The starting design is a 121-residue nanobody set against coenzyme PQQ synthesis protein D (PqqD) from Bacillota. Structures and binding outcomes here are all model predictions, and experiments might show otherwise.

The target sequence is: MKIKEGYLVREIADCYIVVPVGERVIEFKGIMTLNDTGNFIWRCLTEDISYNQLLTSILDEYEIDEVTAKADLDDFIQSARESGVLEE

The starting nanobody is: QVQLQESGGGLVQAGGSLRLSCAASGRTSSIAVMGWFRQAPGTEREFVAAIIRANGETYYADSVKGRFTISIDKAKNTVYLQMNSLKPEDTAVYYCAALVLEGPISQFDYWGQGTQVTVSS

In silico complex, binder last:
């Protein structure tokens, strides 16, 4: 799975704004914000990666338990799928 | 939690103006983006305008550029939509929406009840 092309991530204050660029501006319903963990997941998804590889990367990067990491990742994937930004 | 309350809708003749307001309450400091959407009967809800709370940057649908202006009063947690040069096709229920930081990724998840705007020819 990976993020579709046509989005930029802008850091504004202490969060990250996902902005469509080019002709994707009409798809504004897909605008999202990311916290630090979400920005990390987004950057991992700039190339094709499996769920388990992504989960491992989160556990290696952060000092959080596996249950919390799975919940955050599942929430991210659901929201990215609903917004139409995810290629699976 | 965030609650949103719209006001300022009504009946106006084509070419006229209206100003919509949306007051946010609750955990308003977590709001990252506020926006306006609209829905006419038998259509999908469509994006109108959005403003990023942190820096005031604005986004508009092509159909309203040059006619509508979104603004925010951060002290009052209130967003406004100034609608000028109104057309019959602007007739819709207008919804205020908020994007609140609640996890790794967030979308517009908080919505007001809507306010009717009717533009007569």
């Amino acid at each position: 799975m990976k993020i579709k092309e046509g989005y930029l991530v802008r850091e504004i204050a202490d969060c990250y704004i996902v902005v469509p660029v080019g002709e994707r501006v009409i798809e504004f319903k897909g605008i999202m914000t990311l916290n630090d963990t979400g920005n990390f997941i987004w950057r991992c998804l700039t190339e094709d990666i499996s769920y388990n590889q992504l989960l491992t990367s989160i556990l290696d990067e952060y000092e959080i338990d596996e249950v919390t990491a799975k919940a955050d990742l599942d929430d991210f994937i659901q929201s990215a799928r609903e917004s139409g930004v995810l290629e699976e | 939690q965030v609650q949103l309350q719209e006001s300022g809708g009504g009946l106006v003749q084509a070419g006229g103006s209206l100003r919509l307001s949306c007051a946010a309450s609750g955990r308003t400091s977590s709001i990252a983006v506020m926006g306006w959407f609209r829905q006419a009967p038998g259509t999908e809800r469509e994006f109108v305008a959005a403003i990023i709370r942190a820096n005031g940057e604005t986004y508009y649908a092509d159909s309203v550029k040059g006619r509508f202006t979104i603004s925010i009063d951060k002290a009052k947690n209130t967003v406004y939509l100034q609608m000028n040069s109104l057309k019959p096709e602007d007739t819709a229920v207008y919804y205020c929406a908020a994007l609140v930081l609640e996890g790794p990724i967030s979308q517009f998840d908080y919505w007001g009840q809507g306010t009717q705007v009717t533009v007569s020819s």

Numbering runs sequentially along each chain and follows no antibody scheme. The binder's CDR3 lies along the target strand from Met32 to Leu34, with backbone hydrogen bonds from Ser106 to target Thr33 and from Gly103 and Pro104 to target Asn35. In CDR2, Ile52 rests against target Ile12 and Ile17, and Glu57 forms a salt bridge with target Arg10. Framework residues Phe37 and Phe47 meet target Lys29 and Phe28, respectively. This design is our first baseline.

Would a variant with Ile105→Lys in CDR3 be preferred for engaging the target? No, the baseline is predicted to bind better. Ile105 sits between the target's strand (Met32, Leu34) and a helix (Phe76, Ser79). The lysine variant cannot be placed reliably, probably because this largely nonpolar pocket offers little to compensate a buried charge.

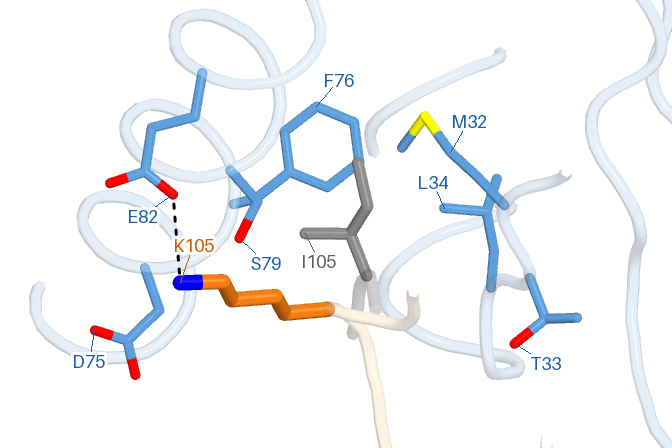
Ile105→Lys near target Met32, Leu34 and Phe76, with the old side chain gray, the new one orange and target residues blue. Only one of the repeated predictions is pictured each time, with dashes for its possible hydrogen bonds; a bond that most other predictions lack is treated as absent in the text.

True or false: Tyr59→Lys in CDR2 would cost the binder some of its binding. True, a loss is predicted. The tyrosine lies against target Val19 and Phe28, while the variant has no dependable pose. A flexible, charged chain is likely a poor substitute for a flat ring on this hydrophobic patch.

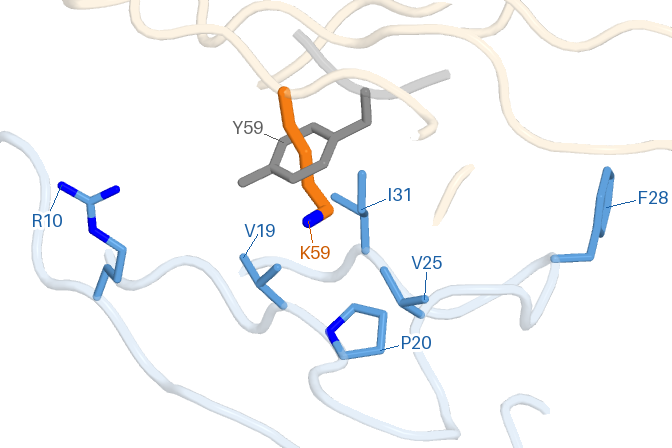
Tyr59→Lys with target Arg10, Val19, Phe28 and Ile31.

Is Ile105→Gln expected to increase affinity? No, a decrease is expected. Isoleucine's fit against target Met32, Leu34 and Phe76 gives way to an uncertain placement. Glutamine is neutral, so charge alone cannot be the trouble here; its amide probably also pays for leaving water.

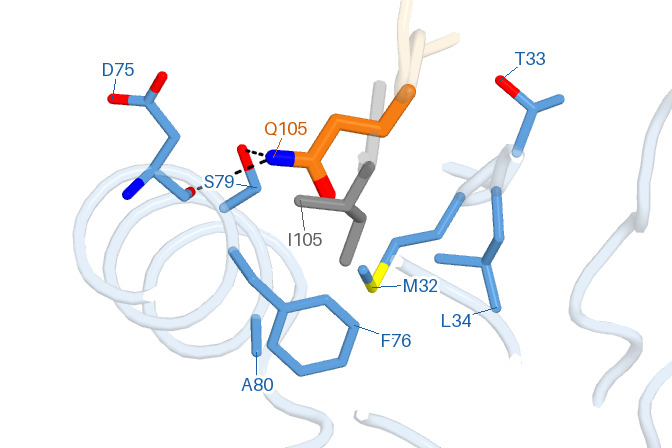
Ile105→Gln with target Met32, Leu34, Phe76 and Ser79.

Does the nanobody bind better with Ile105→Leu? Yes, it is predicted to. Leucine keeps target Met32, Leu34, Phe76 and Ser79 and also reaches Ala80. Elsewhere, binder Val33 picks up target Ile31, and binder Pro104 picks up target Asp75. Leucine is the same size as isoleucine but branches farther from the backbone, which seems to suit the pocket. This variant becomes the baseline.

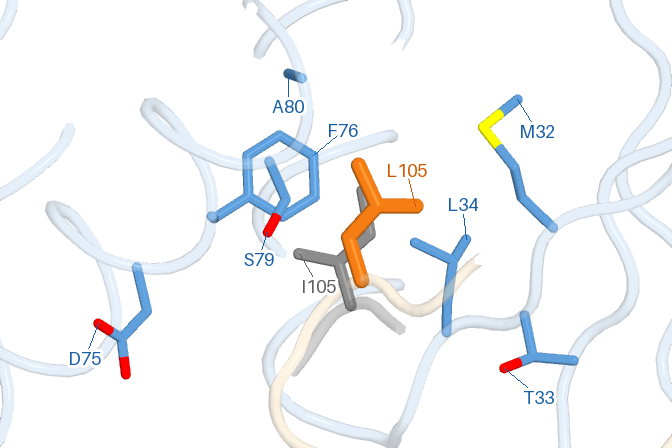
Ile105→Leu with target Met32, Leu34, Phe76, Ser79 and Ala80.

Suppose we swap in Leu105→Trp: would that be an upgrade? No, it is a predicted downgrade. Leucine nestles between the target's Leu34 and Phe76, whereas the tryptophan variant finds no convincing arrangement. Being hydrophobic is apparently not enough, and the rigid double ring may simply be too large.

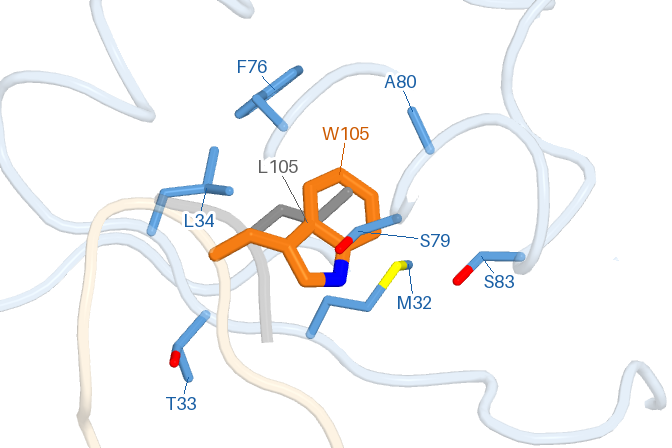
Leu105→Trp with target Met32, Leu34, Phe76 and Ser83.

Which binds more strongly, the baseline or a variant with Pro104→Gly in CDR3? The baseline is predicted to, by a wide margin. Pro104 hydrogen-bonds backbone to backbone with target Asn35 and leans on the helix at Asp72, Asp75 and Phe76. With glycine the pose is unresolved. Glycine offers no side chain to the helix and allows the loop much more freedom, either of which could hurt.

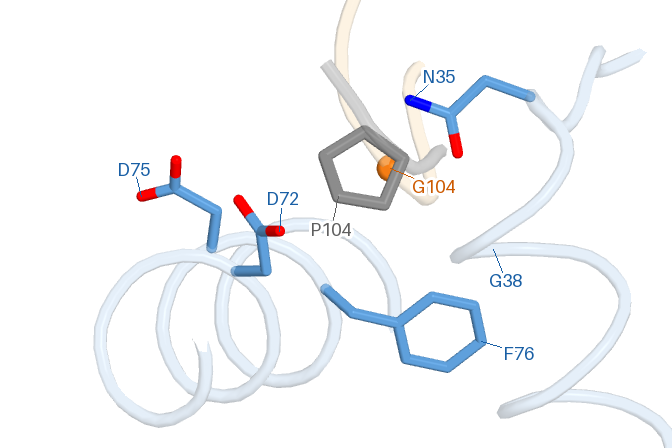
Pro104→Gly laid onto the baseline's pose, with target Asn35, Asp72, Asp75 and Phe76.

Would Leu99→Lys, near the start of CDR3, be favored over the baseline? No, its computed binding is far weaker. Leu99 covers target Met32 and Thr33, and the lysine variant has no trustworthy placement. That stretch of strand has no acidic side chain, so the new charge plausibly goes unpartnered.

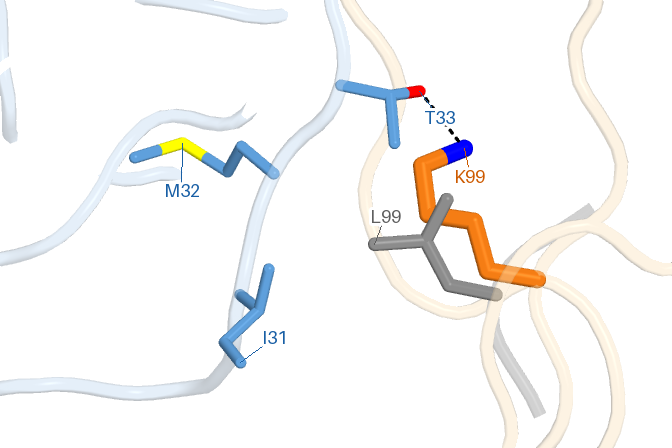
Leu99→Lys with target Ile31, Met32 and Thr33.

True or false: Leu99→Met would give up some binding. True, the model has it binding less well. Methionine keeps target Met32 and Thr33 and adds Ile31. However, binder Val33 loses target Ile31, and binder Leu101 trades target Cys15 for Asn35. The longer, more flexible chain may unsettle its neighbors, so touching more of the target need not help.

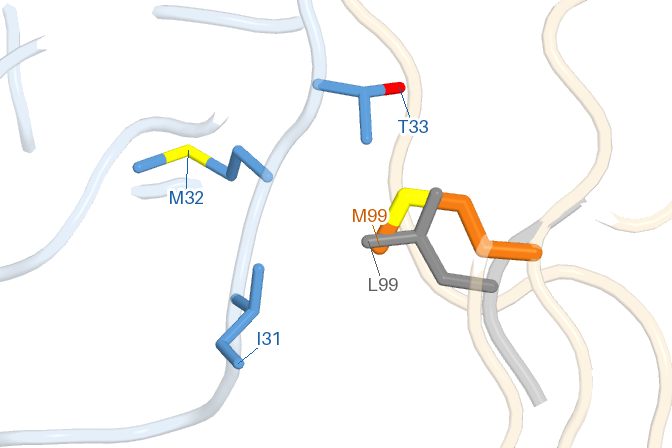
Leu99→Met with target Ile31, Met32 and Thr33.

Should we expect Phe108→Thr in CDR3 to raise affinity? No, a large drop is expected. The phenylalanine ring lies over target Gly30 and Ile31, and with threonine the complex cannot be modelled with confidence. A short, partly polar side chain presumably cannot cover the same surface.

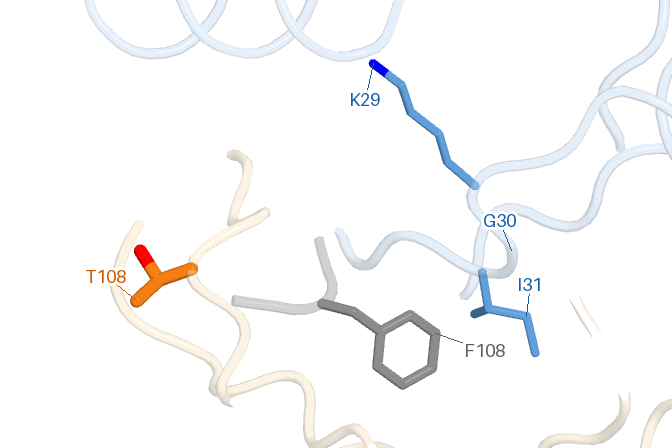
Phe108→Thr laid onto the baseline's pose, with target Lys29, Gly30 and Ile31.

Is binding better with Leu99→Tyr? No, it is predicted to be much worse. Leucine's seat on target Met32 and Thr33 has no clear counterpart, because the variant's pose is uncertain. The likely reading is that the space over the strand is too tight for a ring tipped with a hydroxyl.

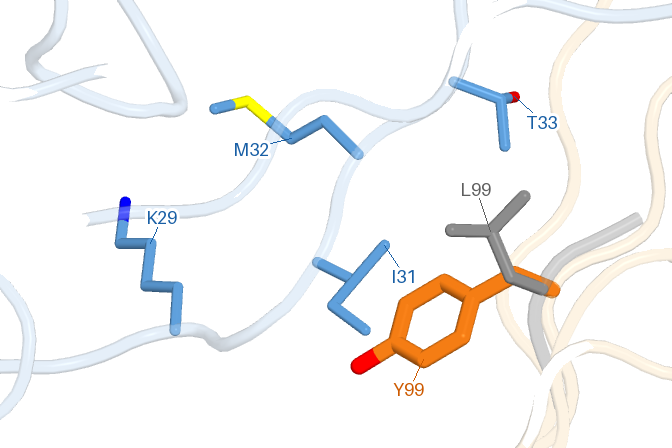
Leu99→Tyr laid onto the baseline's pose, with target Ile31, Met32 and Thr33.

Say we introduce Ser106→Pro in CDR3: is that a step up for binding? No, the prediction is a steep step down. Ser106 shares a backbone hydrogen bond with target Thr33, and the proline variant settles into no reliable pose. Proline has no amide hydrogen to donate and restricts backbone angles, so it probably disrupts the pairing with the strand.

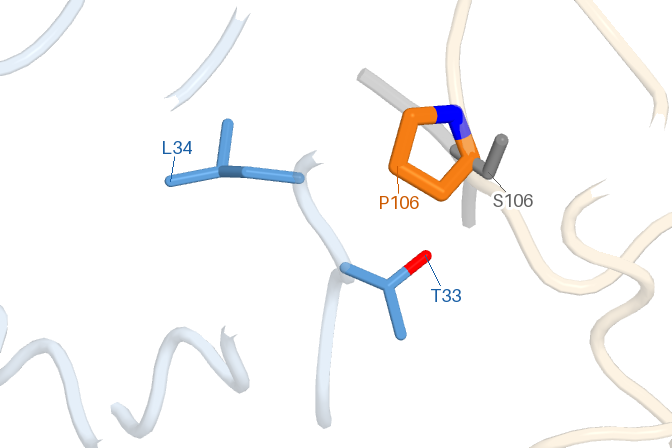
Ser106→Pro laid onto the baseline's pose, with target Thr33 and Leu34.

How does Pro104→Phe rank against the baseline? The two look equivalent in predicted binding. Phenylalanine keeps the backbone bond to target Asn35 and the contacts with Asp72 and Asp75, while exchanging Phe76 for Thr37. Binder Leu99 gains target Ile31, and binder Phe108 loses target Gly30. Read alongside the glycine variant, this suggests the position needs a side chain against the helix, though not necessarily proline's ring. The baseline keeps its proline.

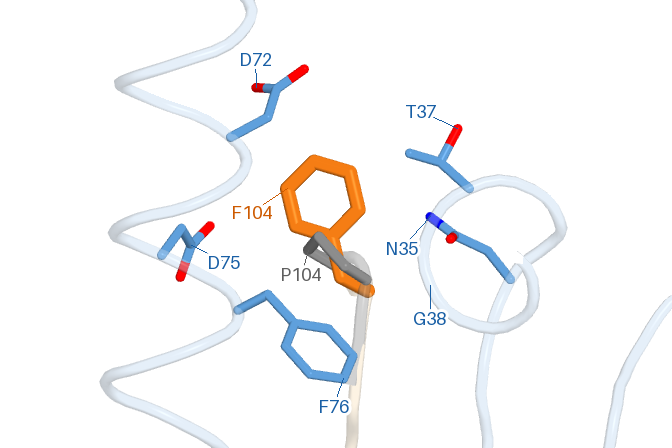
Pro104→Phe with target Asn35, Thr37, Asp72, Asp75 and Phe76.

Would Leu105→Arg be the better choice for engaging the target? No, the baseline is predicted to bind far better. Leucine fills the pocket lined by target Met32, Leu34, Phe76 and Ala80, while the arginine variant cannot be positioned with any certainty. Arginine is both bulky and charged, seemingly combining the drawbacks of tryptophan and lysine.

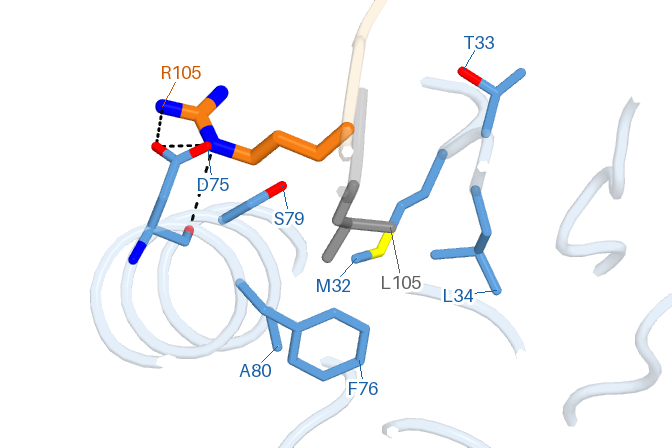
Leu105→Arg with target Met32, Leu34, Asp75 and Phe76.

True or false: Leu99→Ile would weaken binding. False, a large gain is predicted. Isoleucine keeps target Thr33 and shifts from Met32 to Ile31, which binder Val33 no longer touches. These contacts do not explain so large a gain, especially as methionine also reaches Ile31. Branching next to the backbone may favor an extended chain here and present a compact surface to the strand. Ile99 joins Leu105 in the baseline.

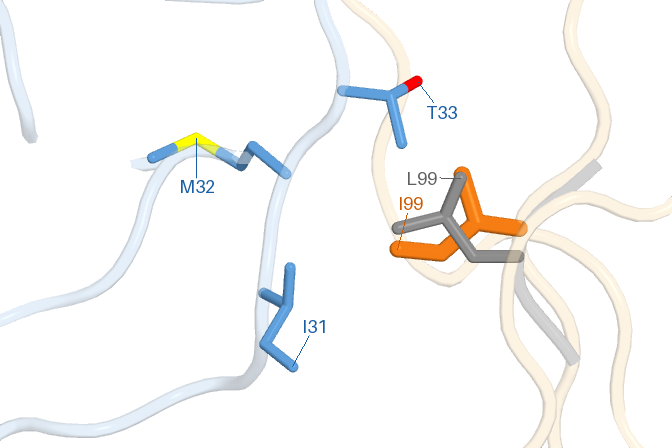
Leu99→Ile with target Ile31, Met32 and Thr33.

Is higher affinity expected from Ala32→Arg in CDR1? Yes, an increase is expected. The alanine only grazes target Thr33, whereas arginine forms a salt bridge with Asp14 in a target loop and lies against Cys15. Here a positive charge has an acidic partner within reach, which probably accounts for the benefit. Arg32 is carried into the baseline.

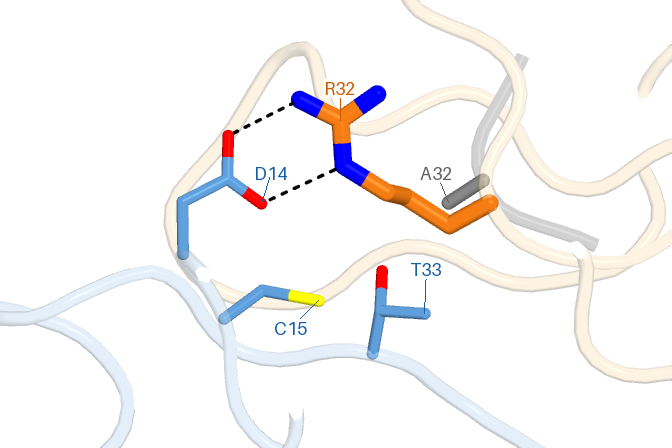
Ala32→Arg with target Asp14, Cys15 and Thr33.

Does the binder hold the target better with Arg32→Asp? No, its predicted hold is far worse. Aspartate still touches target Cys15, but the salt bridge to Asp14 is gone. It also brings a negative charge near that acid, so repulsion may compound the loss.

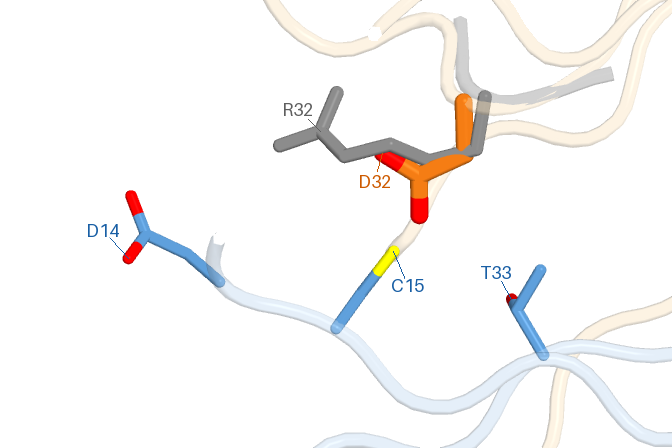
Arg32→Asp with target Asp14, Cys15 and Thr33.

Suppose we put Val33→Phe into CDR1: would binding be upgraded? No, it is a major downgrade in the model. In this baseline, binder Val33 again touches target Ile31, and phenylalanine adds target Ile17 and Thr33. Yet binder Ile52 and Asn55 both lose target Ile12, and binder Leu105 loses a backbone hydrogen bond to target Ser79. The ring appears to act as a wedge, gaining contact locally while loosening the interface on either side.

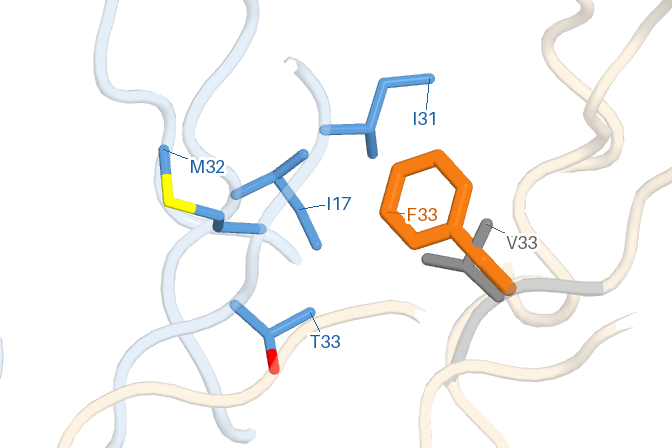
Val33→Phe with target Ile17, Ile31, Met32 and Thr33.

The best design overall carries Ala32→Arg, Leu99→Ile and Ile105→Leu. It is predicted to bind far better than the starting nanobody, and its interface is modelled with confidence.

Its sequence is: QVQLQESGGGLVQAGGSLRLSCAASGRTSSIRVMGWFRQAPGTEREFVAAIIRANGETYYADSVKGRFTISIDKAKNTVYLQMNSLKPEDTAVYYCAAIVLEGPLSQFDYWGQGTQVTVSS

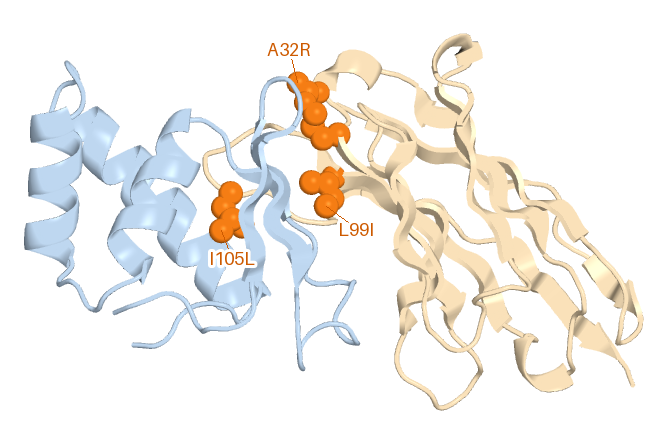
The whole final complex, with the target pale blue, the binder pale orange and the changed side chains at positions 32, 99 and 105 as orange spheres.

So what does PqqD want from a binder? The predictions favor a CDR3 whose backbone bonds to target Thr33 and Asn35, flanked by nonpolar side chains of the right shape. Binder position 105 does best with leucine, which in the final complex meets target Met32, Leu34, Trp42, Phe76, Ser79 and Ala80. Position 99 does best with isoleucine, over target Ile31 and Thr33. Position 104 accepts proline or phenylalanine against the helix.

Around that core, the predictions favor keeping the binder's aromatic Tyr59 by target Val19 and Phe28, its Phe108 by target Ile31, and its small Val33. Charge looks useful where it has a partner, as binder Arg32 does in target Asp14. They argue against polar or charged side chains at binder position 105, lysine at 59 or 99, methionine at 99, and threonine at 108. They also disfavor large rings at 33, 99 and 105, glycine at 104, proline at 106, and an acid at 32 facing the target's Asp14.